# Side-chain replacements in an antibody Fv against a DUF3006 protein

The site posed a mixed chemical problem. A helical stretch of the target carried greasy leucine and isoleucine side chains among glutamates and basic residues, while nearby strands offered further charges. A binder had to cover the nonpolar surface while accommodating the charged groups around it.

The target was a DUF3006 domain-containing protein from Paenibacillus oralis: MGVFKKVKKGIVDRFENEFVVIEFEGSHTKDIPRVMVSPEVAHGDVVELHDGIWQPNRVETEKRRQKIKELEDELFED

The starting design was an antibody Fv: VH: EVQLQESGPGLVKPSETLSLTCTVSGFSVSNYFISWVRQPPGKGLEWLGVMLPSGPTGYNSVFKSRLTISKDNSKNQVSLKLSSVTAADTAVYYCARLDTDINVLAYWGQGTLVTVSS VL: DIVLTQSPDSLAVSLGERATINCRASESPKFSDGELVHWFQQKPGQPPKLLIYRASTRASGIPDRFSGSGSRTDFTLTISSLQAEDVAVYYCHQLRGRPHTFGGGTKVEIK

Predicted complex (target, then binder):
């Protein structure tokens, strides 16, 4: 199993009052305390742990958004 | 852990509407493509349609006039409705999630058998 | 529609021998830098299990006796040394053109 890759990146699912729900590949969603998540992070962002704080990876986030749009437009839309 | 679970009535009368729910965990339906695929007993797999992350749907034209796929992001669910069913609609119904890195339906539910009986 | 034609419909192979399954597409399912043709294994009472994606890449955890090959419209799944646990129905699947079609399946049995 590719455990090492899953530990390094997450995708933001949603925000709760005290925590951010982050999805990790091959693992369950986890509730991450808000104080450990950069205030710049938004829904659907790709995040990485850096110096104890989950930071947005803007390059990977944009790459993921473009990939999803390409798939929607080319393979899946009516 | 990515999980999908189909649920709904196992028995539906002819001419009525088949209604199923796919409940997912380990990811948000708002971020992924979810397809419905069915398999009549002893037969092959048929793709029915897809719920897009953005909200629109794509349907197999064979089923389009009878098929509705919808989602509820707050419940993490995708639903299937197939109207005017006949015995030909007896099948195991699967929901499956695309792996967007490799472009394949990599994660499948266990499936649920729906029997259309007269 | 991209029609996938599998052959044979069924195949009986002795343990340890090679099994070869063919899938022909009515037009190339090319997308980006590869073909969106995939191979699934299905055992009774179970959902399909991904074996090979994009024609030739083994999915995580799949034994190396499974291999995929082919390009354009002709694709092959090979099981180099059939094991008892490989008795199943095998499907090719394409994701390039809607509807996203499956081949008719190939049942593999022990001879």

All structures and binding outcomes were computed, not measured. Numbering runs sequentially along each chain rather than following an antibody scheme. Binder residues are marked VH or VL, and unmarked residues belong to the target. Each mutant was built from, and compared with, the best design so far.

## VH Phe27Gly, VH Phe33Asp and VL Leu36Tyr

This mutant was predicted to bind far worse than the starting design and gave no reliable complex. In CDR-H1, VH Phe27 had grazed Glu23, and VH Phe33 had rested against Ile68, Leu71, Glu72 and Phe76. VL Leu36 had no stable contact. A carboxylate beside that largely greasy patch was a plausible cause, although it was not tested alone.

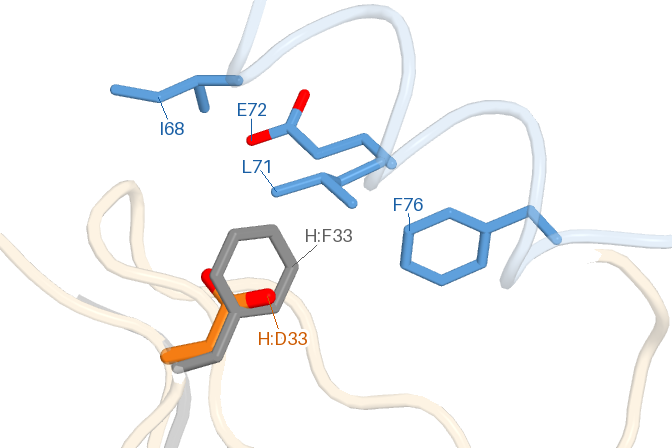
VH Phe33Asp is shown with Ile68, Leu71, Glu72 and Phe76, with the old side chain gray, the new one orange and target residues blue. Here and below, any dashes link polar atoms that lie close in one sampled model; the text counts only contacts that most of the models share.

## VH Leu52Phe, VH Gly58Ser and VL Leu95Thr

These replacements left predicted affinity about the same and were not kept. In CDR-H2, VH Phe52 covered Glu72 and Phe76 as leucine had, suggesting room for either nonpolar side chain. VH Ser58 remained marginal, and VL Thr95 lost a faint contact with Leu75.

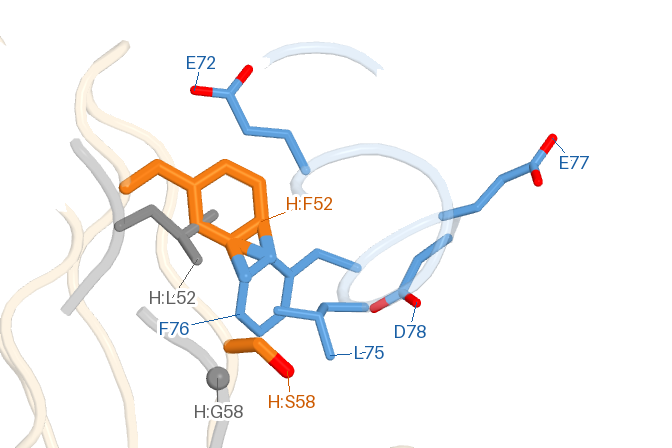
VH Leu52Phe and Gly58Ser are shown with Glu72, Leu75, Phe76, Glu77 and Asp78.

## VH Thr100Val

This replacement was computed to enhance affinity, and the mutant became the best design so far. The CDR-H3 threonine had touched Leu71 and hydrogen-bonded to Lys67 through its backbone. Valine instead lay against Lys67 and Ile68. Exchanging a hydroxyl for a methyl probably suited this nonpolar face of the helix. Elsewhere, VH Phe33 shifted from Phe76 to Leu75, which VH Trp47 also engaged.

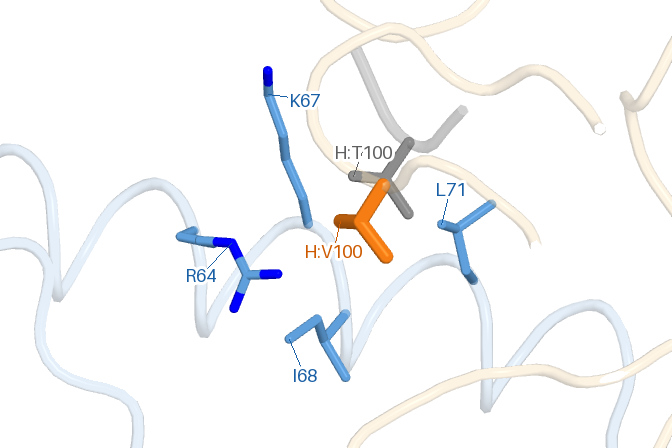
VH Thr100Val is shown with Arg64, Lys67, Ile68 and Leu71.

## VL Arg96His

With histidine at this CDR-L3 position, predicted affinity held, and the replacement was not adopted. Arginine had formed a salt bridge with Glu74, which histidine only brushed. The ion pair apparently contributed little, as is common where water competes for the charges.

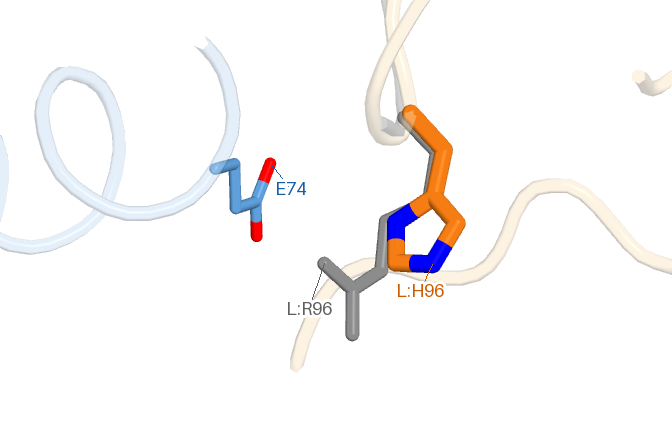
VL Arg96His is shown with Glu74.

## VH Asp101Asn

The modeled effect on binding was neutral, so aspartate stayed. It had made a salt bridge with Arg64 and a backbone hydrogen bond to Lys67. Asparagine retained only a hydrogen bond to Arg64, suggesting that an uncharged polar partner sufficed.

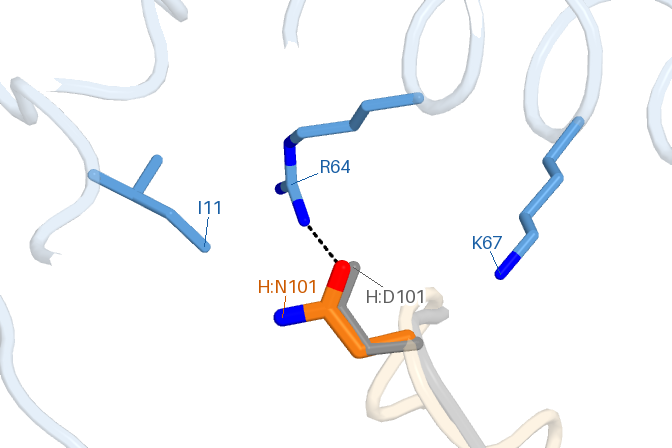
VH Asp101Asn is shown with Ile11, Arg64 and Lys67.

## VH Gly26Asn, Ser28Arg and Leu98Glu

Next to the best design so far, this mutant was predicted to bind far worse, and its placement was uncertain. VH Ser28 had hydrogen-bonded to Asp13, while VH Gly26 and VH Leu98 had skimmed Thr29 and Leu71, respectively. A new charge near Leu71 or the loss of glycine's flexibility may have hurt, but the effects could not be separated.

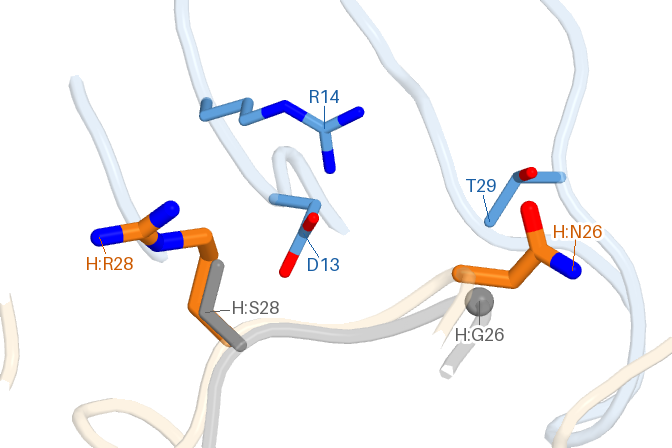
VH Ser28Arg and Gly26Asn are shown with Asp13, Arg14 and Thr29.

## VH Phe33Leu, VH Ala106Asp and VL Arg96Asn

These replacements severely compromised predicted affinity and yielded no dependable model. VH Phe33 had spanned Ile68, Leu71, Glu72 and Leu75, whereas VH Ala106 had no persistent contact. Because the VL Arg96 salt bridge had already appeared dispensable, the smaller side chain at VH 33 or the new charge at VH 106 seemed more likely responsible.

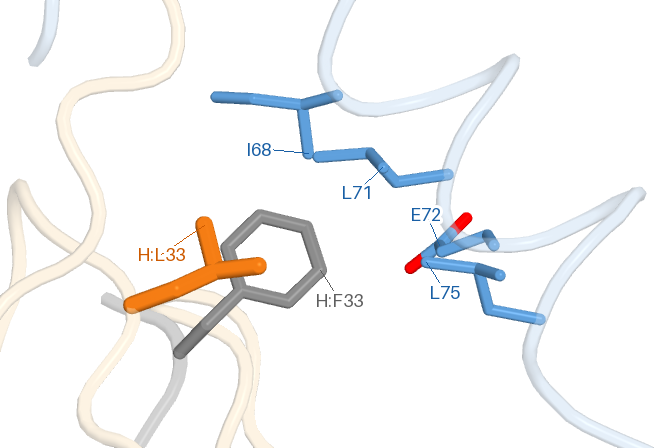
VH Phe33Leu is shown with Ile68, Leu71, Glu72 and Leu75.

## VL Arg98Gly

This replacement was computed to lower affinity sharply. The CDR-L3 arginine had lain along Leu75 and Glu77, hydrogen-bonded to the Leu75 backbone and formed a salt bridge with Glu77. Glycine scarcely reached Glu74 and Leu75, and the contacts of VH Trp47 with Leu75 and VH Thr57 with Glu77 also disappeared. Arginine's long aliphatic stem and charged tip probably anchored this end of the target.

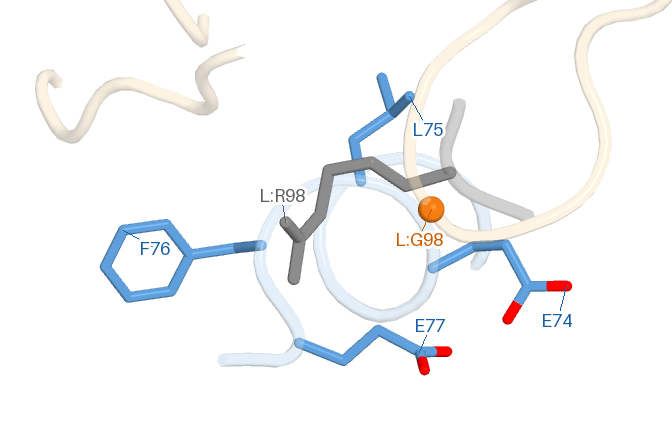
VL Arg98Gly is shown with Glu74, Leu75, Phe76 and Glu77.

## VH Phe33Leu, Pro53Val and Ile102Asp

When these replacements were introduced, predicted affinity fell steeply. VH Leu33 only grazed Ile68, Glu72 and Leu75 and no longer reached Leu71. VH Val53 exchanged proline's packing against Glu72 for an Ile68 contact and a backbone hydrogen bond to Glu72. VH 102 had no stable contact before or after. The thinner coverage suggested that leucine could not fill the ring's place, although it was not tested alone.

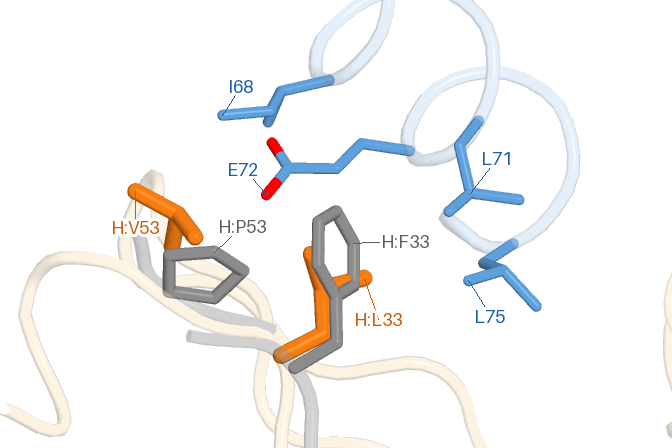
VH Phe33Leu and Pro53Val are shown with Ile68, Leu71, Glu72 and Leu75.

## VH Pro53Ile, Arg97Pro and Tyr107Trp

The modeled effect of this combination was unfavorable. VH Ile53 touched Ile68 and made a backbone hydrogen bond to Glu72, and VH Trp107 added a hydrogen bond to the existing Ser27 contact. However, VH Pro97 abolished the salt bridge with Glu23. That loss, or altered loop geometry from removing one proline and adding another, may have outweighed the gains.

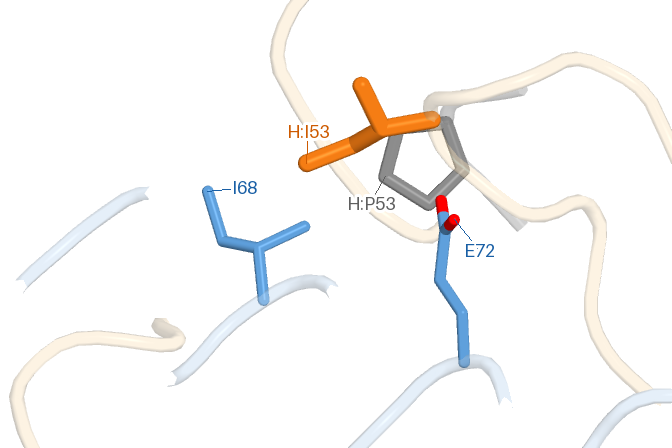
VH Pro53Ile is shown with Ile68 and Glu72.

## VH Ser28Arg, VH Pro53Lys and VL Phe31Met

This mutant was predicted to bind worse than the best design so far. VH Arg28 kept the backbone hydrogen bond to Asp13, lost the side-chain one and leaned against Arg14. VH Lys53 made little contact with Glu72 despite their opposite charges. In CDR-L1, VL Met31 retained Glu70 and Glu74 but lost Leu71. Looser packing along the helix was one possible explanation.

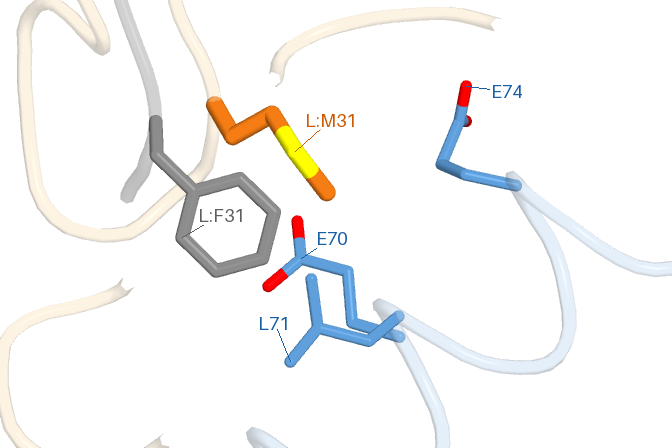
VL Phe31Met is shown with Glu70, Leu71 and Glu74.

## VH Phe27Leu, VH Asn31Asp and VL Ser32Gly

These replacements boosted predicted affinity and were carried forward together. VH Leu27 settled against Asp13, Glu23 and Thr29, where phenylalanine had made only glancing contacts. VH Asp31 kept a hydrogen bond to His43 and added packing there, but traded hydrogen bonds to Asp13 for a like-charge approach. VL Gly32 gave up a faint Glu70 contact.

Elsewhere, VH Arg97 gained a hydrogen bond to Ser27, VH Val100 gained a backbone bond to Lys67, and the VL Arg96 salt bridge disappeared. Leucine's closer fit was a plausible source of the improvement, but no replacement was isolated.

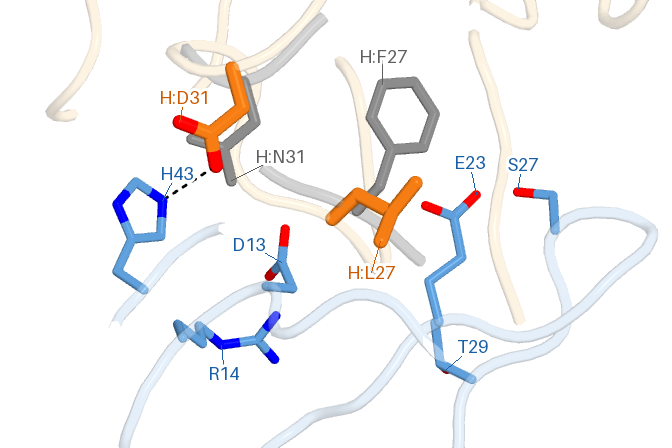
VH Phe27Leu and Asn31Asp are shown with Asp13, Arg14, Glu23, Ser27, Thr29 and His43.

## VH Leu27Tyr

This replacement was computed to lower affinity. Tyrosine lost leucine's packing against Asp13, Glu23 and Thr29 and only skimmed Asp13 and Arg14. Phenylalanine had also made little contact here, so a branched aliphatic side chain appeared to fit these strands better than an aromatic ring.

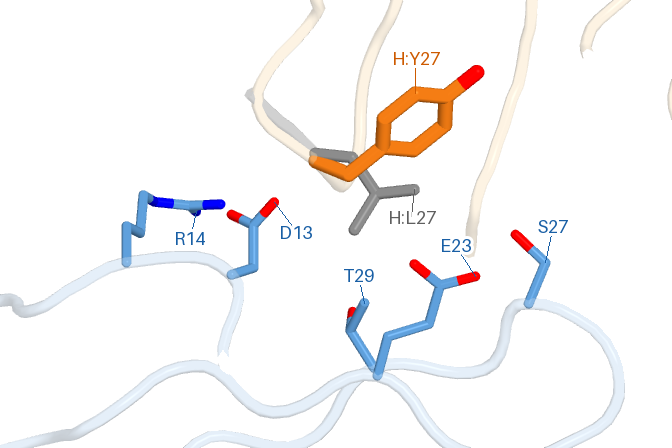
VH Leu27Tyr is shown with Asp13, Arg14, Glu23, Ser27 and Thr29.

## VH Ser28Lys

With lysine in place, predicted affinity held, and serine was retained. Lysine preserved the backbone hydrogen bond to Asp13 and exchanged the hydroxyl's bond for contact with Arg14. The hydroxyl therefore seemed dispensable, and a long basic side chain was tolerated.

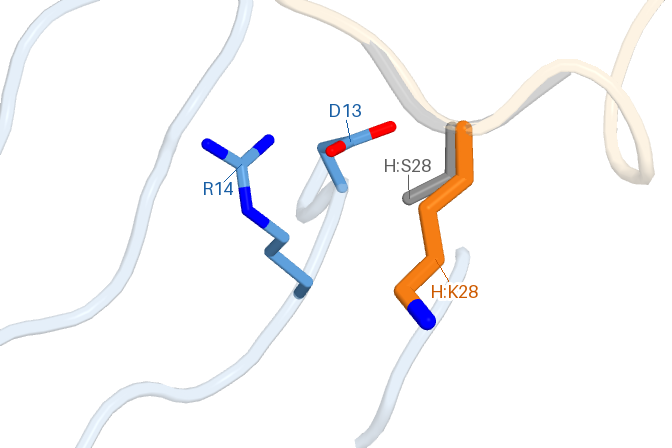
VH Ser28Lys is shown with Asp13 and Arg14.

## VH Gly58Phe, Arg97His and Asp101Phe

The modeled effect was strongly unfavorable, and no credible binding arrangement emerged. VH Arg97 and VH Asp101 had formed salt bridges with Glu23 and Arg64, respectively, and VH Gly58 had sat near Leu75 and Glu77. Lost polar partners and crowding by the new rings were both possible causes.

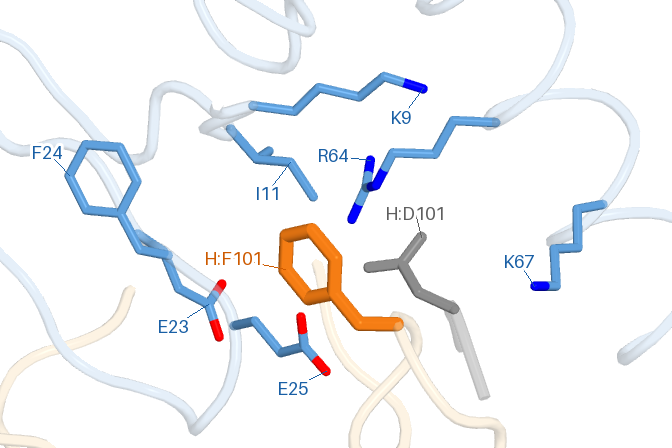
VH Asp101Phe is shown with nearby target residues, including Glu23, Arg64 and Lys67.

## VH Leu27Tyr, VH Tyr59His and VL Phe31His

This mutant was predicted to bind worse than the best design so far. VH Tyr27 again lost leucine's packing, which could by itself account for the decline. VH His59 kept the backbone hydrogen bond to Glu77 and added packing there, while VL His31 gained a hydrogen bond to Glu74 but lost Glu70.

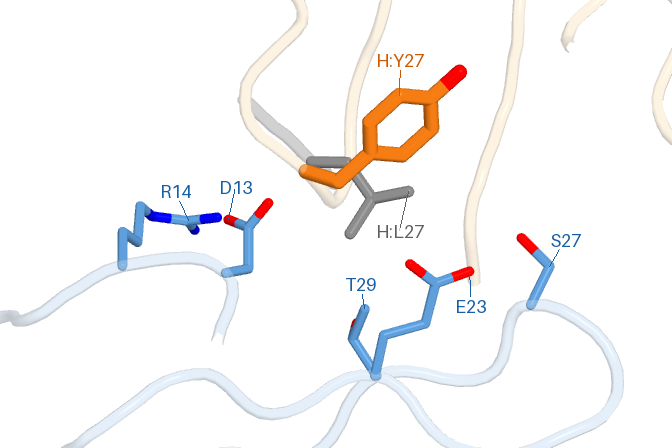
VH Leu27Tyr is shown with Asp13, Arg14, Glu23, Ser27 and Thr29.

## Final design and preferences of the site

The best design overall carried VH Phe27Leu, VH Asn31Asp, VH Thr100Val and VL Ser32Gly. It was predicted to bind far better than the starting design, with moderate confidence in the modeled interface.

Its sequence was: VH: EVQLQESGPGLVKPSETLSLTCTVSGLSVSDYFISWVRQPPGKGLEWLGVMLPSGPTGYNSVFKSRLTISKDNSKNQVSLKLSSVTAADTAVYYCARLDVDINVLAYWGQGTLVTVSS VL: DIVLTQSPDSLAVSLGERATINCRASESPKFGDGELVHWFQQKPGQPPKLLIYRASTRASGIPDRFSGSGSRTDFTLTISSLQAEDVAVYYCHQLRGRPHTFGGGTKVEIK

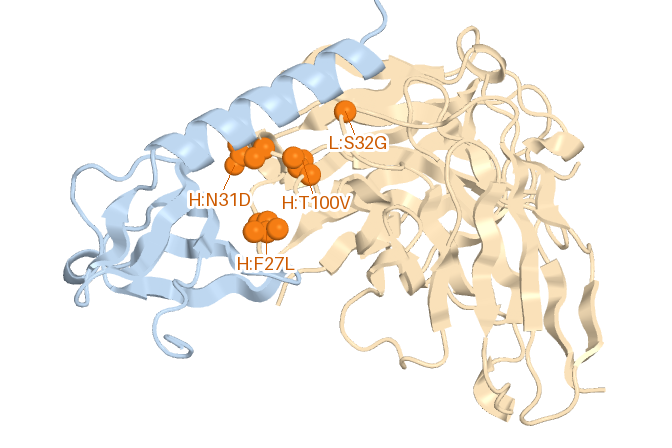
The whole final complex is shown with the target pale blue, the binder pale orange and the side chains that differ from the start as orange spheres.

The predictions favored nonpolar coverage of the helix around Ile68, Leu71 and Leu75, supplied by valine at VH 100, phenylalanine at VH 33 and leucine or phenylalanine at VH 52. At the target's tail, they strongly favored arginine over glycine at VL 98, against Leu75 and Glu77. On the strands, they favored leucine over tyrosine at VH 27. The contacts at VH 28, VH 101 and VL 96 were more forgiving, accepting lysine, asparagine and histidine, respectively.

Evidence from combined replacements was less certain, but it argued against a smaller or charged side chain at VH 33, replacing VH Pro53, or removing VH Arg97 from Glu23. Overall, the predictions favored close side-chain fit and selected salt bridges over pairing every charge on the target.